The target was a UPF0033 domain-containing protein from a Candidatus Lokiarchaeota archaeon, possibly a single domain of it. Its binding site covered a lysine-rich helix, the neighbouring β-strands and nearby loops.

Target sequence: MRLEEMNEIPNYVDLTCTNLMLKLKINLKKLGEGKVLEFYSNREQFDNIKKPFSKNGYQIEANQVDDNKYHIRIGKK

The binder was a 116-residue nanobody (VHH), numbered here sequentially rather than by an antibody scheme.

Starting sequence: EVQLVESGGGLVQAGGSLGLSCSASGLTVSNHSMGWYRQAPGKQREFVARINVIGDTEYADTVKGRFTISRDNAKNTVYLQMNSLKPEDTAVYYCSSNFFRRLAYWGQGTLVTVSS

Structure prediction before any mutation:
Amino acid sequence: MRLEEMNEIPNYVDLTCTNLMLKLKINLKKLGEGKVLEFYSNREQFDNIKKPFSKNGYQIEANQVDDNKYHIRIGKK
Amino acid sequence: EVQLVESGGGLVQAGGSLGLSCSASGLTVSNHSMGWYRQAPGKQREFVARINVIGDTEYADTVKGRFTISRDNAKNTVYLQMNSLKPEDTAVYYCSSNFFRRLAYWGQGTLVTVSS
């Protein structure tokens, strides 16, 4: 039995770049085909993660939702 | 609200060149995978070109070497330079922001007609 829930998107703005990268690698490794990982980050975090993931078979995008706060989506191509 | 507005379409003779522009609002083009698609009458919409968030480009085989996608982040605009145009390039060209087939934004399109 699985509950369907509307969960808030996690806010990772305060994570270090190292901790963010580790969390994303773990969560994306578990991500099923056709599914998307979503979270909030700051600009520096987005700039740091976009190249590693884009070069490793992921598609990433960002939408600014506030000053220095971006809604990030990452999915496996 | 996201809007993508294409411009630059028109009538051009075979062998000619044409530049298309896509002005975006409601999203930042450098933070998205941006692309061009085209649809000829009676045909399915087909991929033409794409530029990703780190600037890597991809082209359909039918346009490689003739078309170039680029962007101007300061103007929030994506371009498609089309050279050596052929009658089979005749189509409505659409600017897009596609993420993984999940959510797509499309412009209204700009018509390119290549006469022989």

All structures and binding effects below were computed, and none was measured in an experiment. In each round, a script mutated the template, meaning the best design so far.

Round 1 changed N to K at position 31 in CDR1 and V to I at position 53 in CDR2. For this variant, the predicted interface was far worse. In the template, binder N31 lay against target F46 and A62, with a backbone-to-backbone hydrogen bond to A62, while binder V53 touched target I60. The variant could not be placed reliably on the target. Either larger side chain may have fitted poorly.

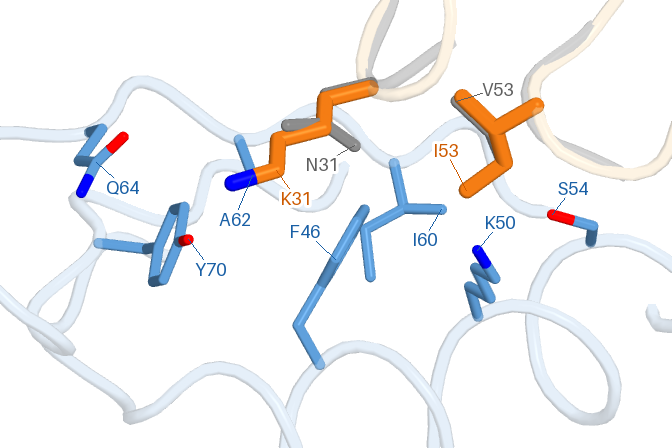
N to K at position 31 and V to I at position 53, overlaid on the template's pose near target F46, I60 and A62, with old side chains gray, new ones orange and target residues blue. Dashes in these pictures mark polar contacts in a single prediction; the discussion ignores those that don't recur across predictions.

Round 2 changed F to K at position 99 in CDR3. With this mutation, the binder was predicted to bind far less strongly. Binder F99 had rested across target V36, Q59, I60, E61, R73 and I74, and the variant had no dependable pose. A flexible, charged lysine probably could not replace a broad ring lying on these strands.

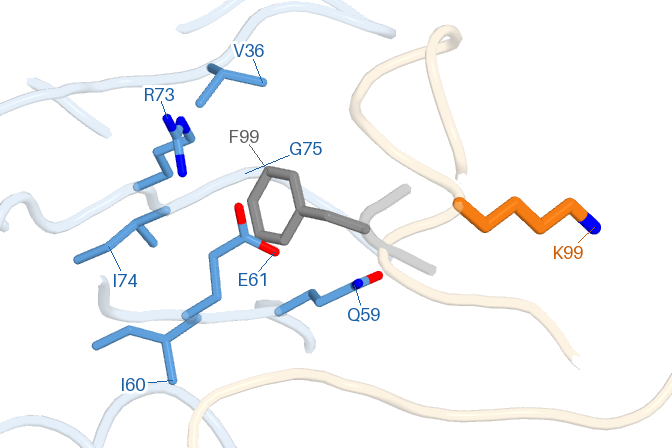
F to K at position 99, with target V36, Q59, E61 and R73.

Round 3 changed L to E at position 27 in CDR1 and I to Q at position 54 in CDR2. The pair was expected to weaken binding greatly. Binder L27 had no persistent target contact, whereas I54 leaned on the target helix at K50, K51, S54 and K55. The variant's placement was uncertain. Lysine stems offer a greasy surface that may suit isoleucine better than glutamine, although the mutation at 27 could also have disturbed CDR1.

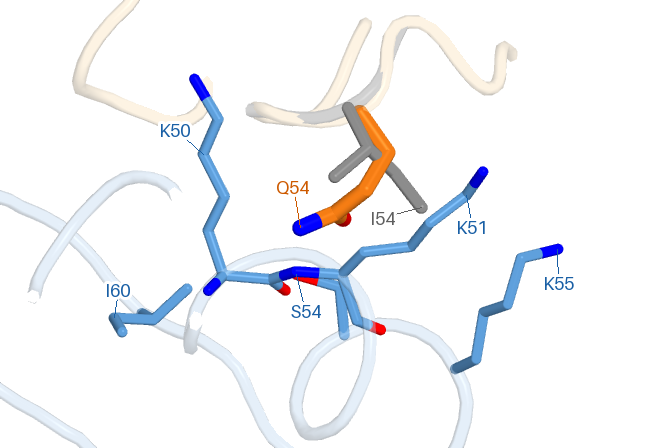
I to Q at position 54, overlaid on the template's pose beside target K50, K51, S54 and K55.

Round 4 changed N to I at position 31 and F to T at position 100 in CDR3. The prediction was that this variant bound far worse. Binder F100 had touched target G34, V36 and K76, with its backbone hydrogen-bonded to target Q59, and binder N31 had paired with target A62. With both patches altered and no trustworthy pose, neither mutation could be singled out.

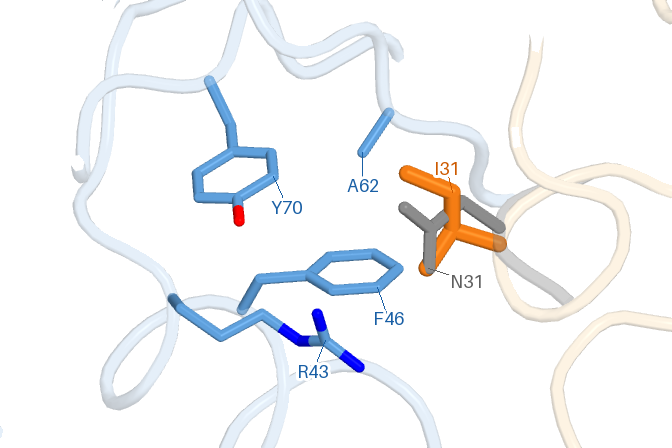
N to I at position 31, with target F46, A62 and Y70.

Round 5 changed A to E at position 104 in CDR3. The modelled interface was about as good as before, and the template was kept. The alanine had made no regular contact. The glutamate formed a salt bridge with target R73 but also sat near the negative target E61, so attraction and repulsion may have cancelled.

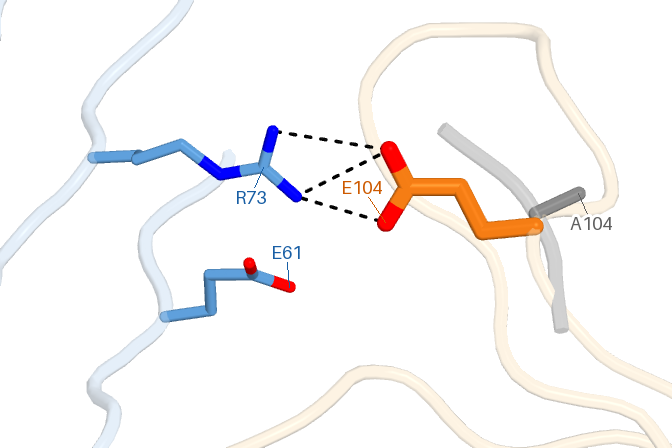
A to E at position 104, with target E61 and R73.

Round 6 changed F to T at position 99 and F to W at position 100. Bearing both, the binder was predicted to hold the target far less strongly. No convincing pose replaced the one in which the phenylalanines had covered target V36 and its surroundings. Threonine may have been too small and polar, or tryptophan too bulky.

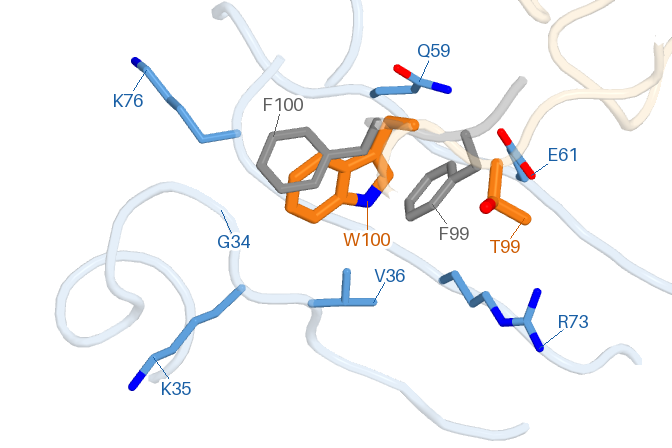
F to T at position 99 and F to W at position 100, with target G34, V36, Q59 and K76.

Round 7 changed I to V at position 54. This was expected to leave binding much as it was, and it was not carried forward. Valine still lay against target K50, K51 and S54 but no longer reached K55, which suggested that this contact contributed little.

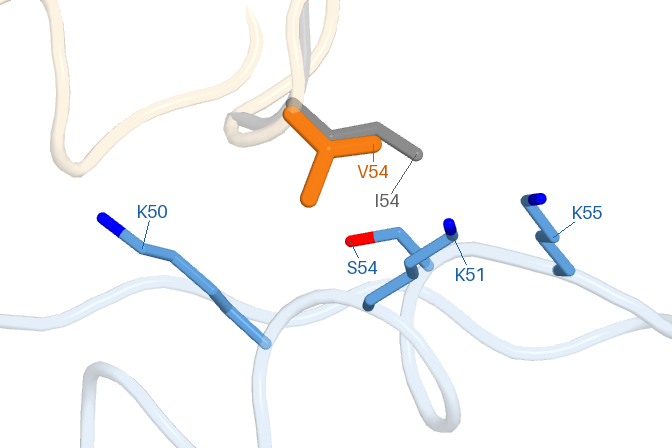
I to V at position 54, with target K50, K51, S54 and K55.

Round 8 changed V to W at position 53 and F to I at position 99. The computed result was far poorer binding. The variant had no well-defined position on the target. Tryptophan may have crowded target I60, where valine had fitted, and isoleucine may have covered the strands less fully than the ring.

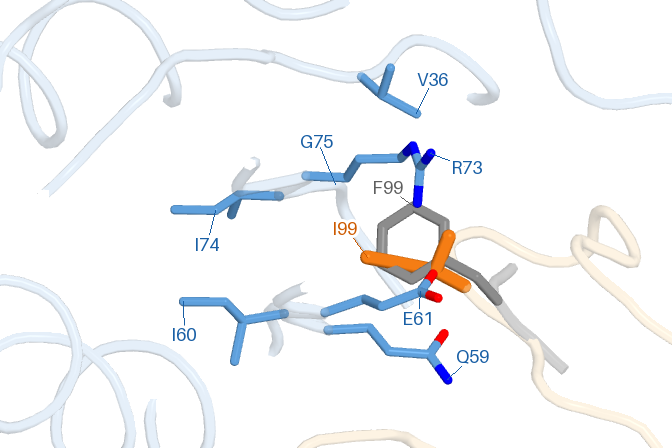
F to I at position 99, with target V36, Q59, E61 and R73.

Round 9 changed F to V at position 99. For this variant, the predicted interface was much worse. Its pose was unresolved. Because valine is also nonpolar, the loss suggested that the surface around target V36 and I74 needed the size or flat shape of phenylalanine as well as its hydrophobicity.

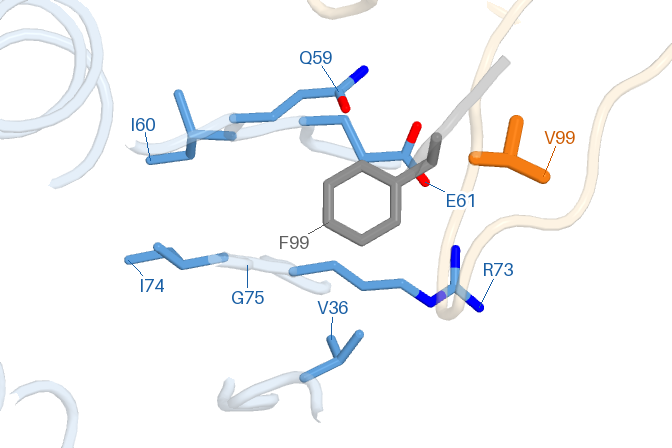
F to V at position 99, overlaid on the template's pose near target V36, Q59, R73 and I74.

Round 10 changed F to W at position 99 and F to I at position 100. With these mutations, the binder was predicted to bind less strongly. Binder W99 left target V36 and lay on target E61, A62, N63, H71 and R73. Binder I100 moved onto target Q59, I60 and E61, making backbone hydrogen bonds to E61 and R73. Binder N98 lost its backbone bond to target Q59, and binder R102 approached the likewise positive target R73. CDR3 appeared to have slid along the strands into a less favorable arrangement.

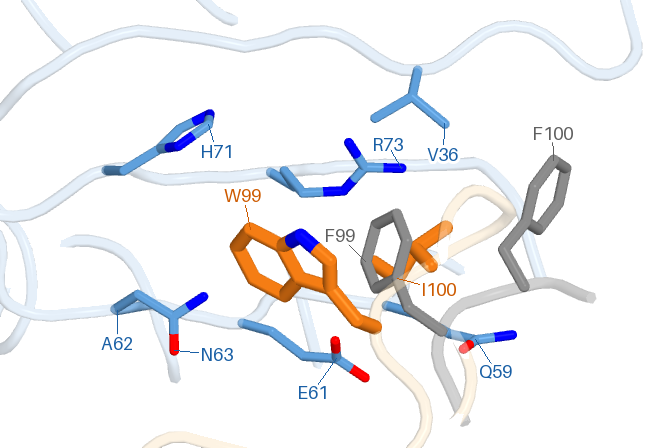
F to W at position 99 and F to I at position 100, with target Q59, E61, H71 and R73.

Round 11 changed H to R at position 32 in CDR1 and F to E at position 99. Together they were expected to weaken binding sharply. Binder H32 had rested on target E61 and hydrogen-bonded to target N63. Arginine kept that bond, adding a salt bridge to target E61 and a hydrogen bond to the backbone of target A62. Binder E99, however, lost the ring's packing and put negative charge beside target E61. The pose shifted, bringing binder F100 onto target R73 and I74. The new contacts apparently could not offset the losses.

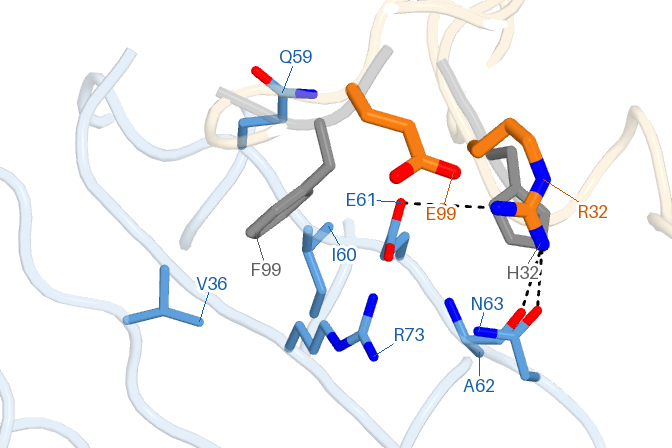
H to R at position 32 and F to E at position 99, with target E61, A62, N63 and R73.

Round 12 changed I to Y at position 54 and N to H at position 98 in CDR3. The prediction here was far worse binding. Binder I54 had met the target helix and the backbone of N98 had bonded to target Q59, but the variant could not be positioned with confidence. Either ring might have been hard to accommodate.

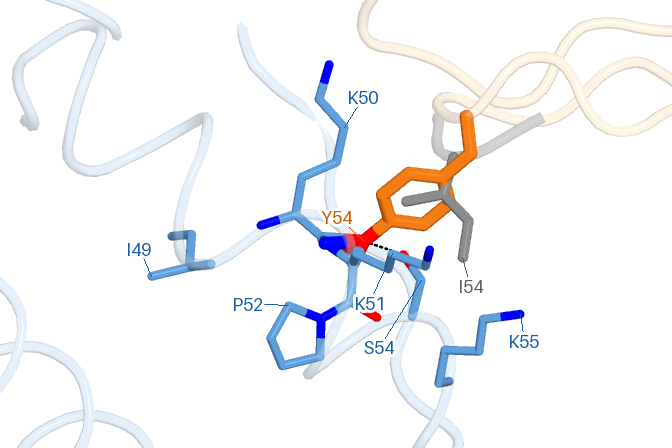
I to Y at position 54, with target K50, K51, S54 and K55.

Round 13 changed H to P at position 32. The modelled interface was far poorer, with no reliable pose. Proline cannot reproduce histidine's side-chain hydrogen bond to target N63, and its rigid backbone may also have upset the adjacent pairing of binder N31 with target A62.

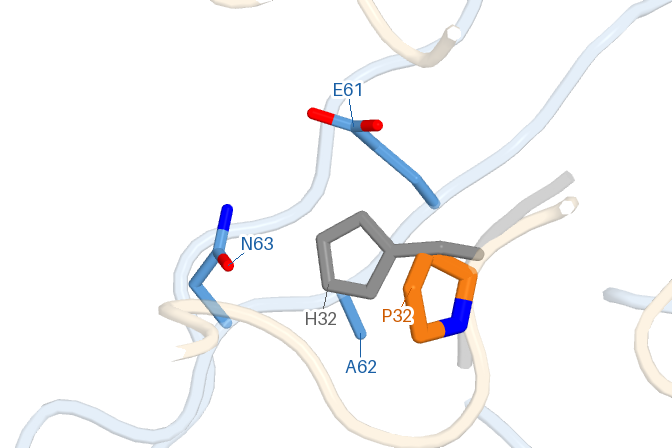
H to P at position 32, overlaid on the template's pose beside target E61, A62 and N63.

Round 14 changed R to I at position 102 in CDR3. Carrying this mutation, the binder had about the same predicted strength, and the template stayed. Neither residue touched the target consistently, which probably explained the indifference to charge.

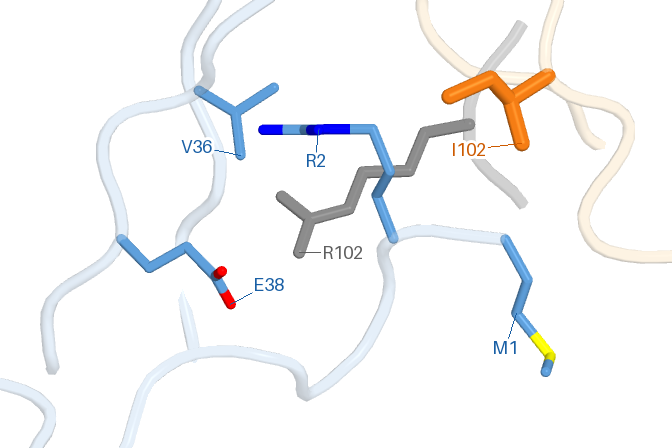
R to I at position 102, with target M1, R2, V36 and E38.

Round 15 changed N to A at position 31 and H to N at position 32. These were expected to weaken binding severely. The variant found no clear placement. The smaller side chains may have covered target F46 and E61 less well or fallen short of target N63, but their effects were not separated.

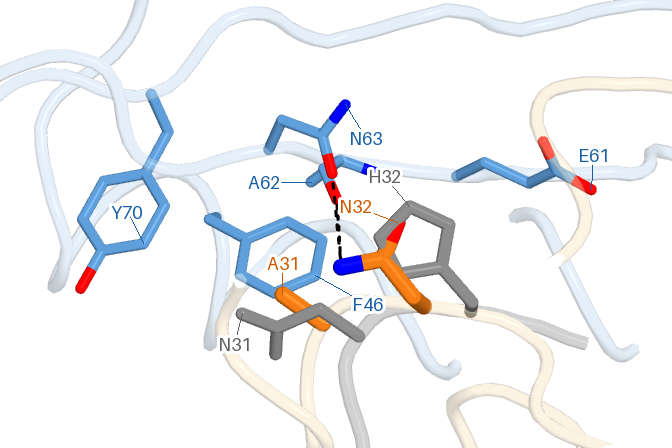
N to A at position 31 and H to N at position 32, with target F46, E61, A62 and N63.

Round 16 changed S to T at position 33 in CDR1 and F to V at position 100. The computed result was better binding, and the variant became the template. Binder S33 had only grazed target Q59, whereas T33 sat against it and hydrogen-bonded to it. Binder V100 kept the backbone bond to target Q59 and touched target G75 in place of G34, V36 and K76. The gain could have come from a firmer hold on Q59, a closer fit at G75, or both.

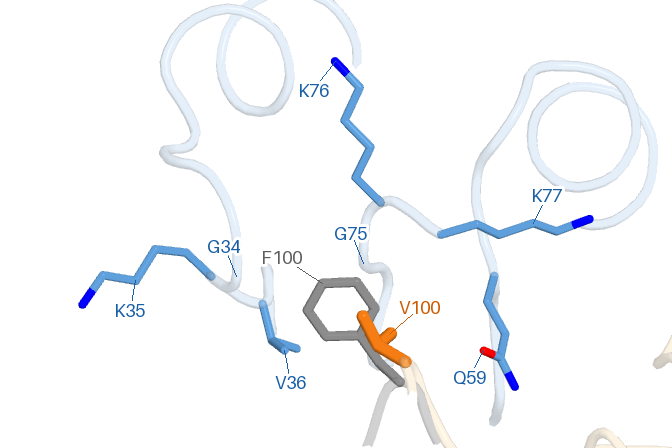
F to V at position 100, with target V36, Q59, G75 and K76.

Round 17 changed N to D at position 98. For this variant, the predicted interface was far worse than the new template's, and its pose was uncertain. Binder N98 had bonded to target Q59 through its backbone, which aspartate shares, so that contact did not explain the loss. The added charge may have unsettled CDR3.

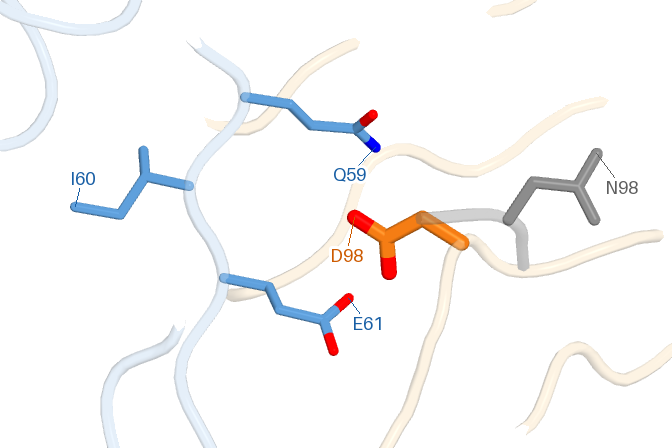
N to D at position 98, overlaid on the template's pose near target Q59, I60 and E61.

Round 18 changed V to L at position 100. With leucine, the binder was predicted to bind more strongly, and it became the template. Both residues touched target G75 and made the backbone bond to target Q59, so the contacts did not account for the gain. Leucine's longer reach may have better filled the space over the glycine.

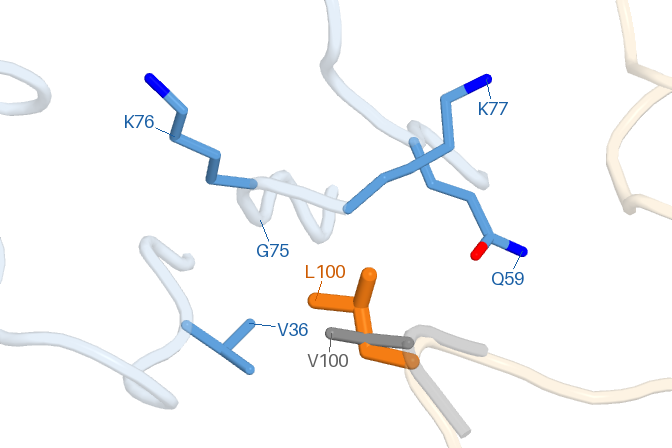
V to L at position 100, with target V36, Q59, G75 and K76.

The best design overall carried S to T at position 33 and F to L at position 100. It was predicted to bind far better than the starting design, and its interface was modelled with confidence.

Final sequence: EVQLVESGGGLVQAGGSLGLSCSASGLTVSNHTMGWYRQAPGKQREFVARINVIGDTEYADTVKGRFTISRDNAKNTVYLQMNSLKPEDTAVYYCSSNFLRRLAYWGQGTLVTVSS

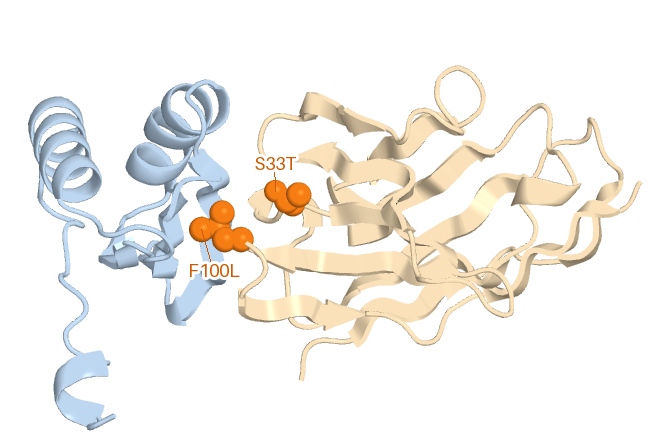
The whole final complex, with the target pale blue, the binder pale orange and side chains that differ from the start as orange spheres.

The predictions favored a binder that covered the target's strands and hydrogen-bonded to target Q59, here through binder T33 and the backbones of N98 and L100. Binder position 99 was best served by phenylalanine: every variant that replaced it did worse, including lysine or valine alone. Position 100 did not need a ring, and leucine did best alongside T33, whose own contribution was never isolated. In CDR1, the predictions favored keeping binder N31 against target F46 and A62, and binder H32 against target E61 and N63.

On the helix side, they favored modest aliphatic side chains, with valine at binder position 53 and isoleucine or valine at 54. Binder D56 also formed a salt bridge with target K55 in the final model, though it was never varied. The predictions argued against proline at binder position 32, aspartate at 98 and, less certainly because they came with other mutations, large aromatics at 53 or 54. Altering the charge at binder position 102 or 104 brought no predicted benefit.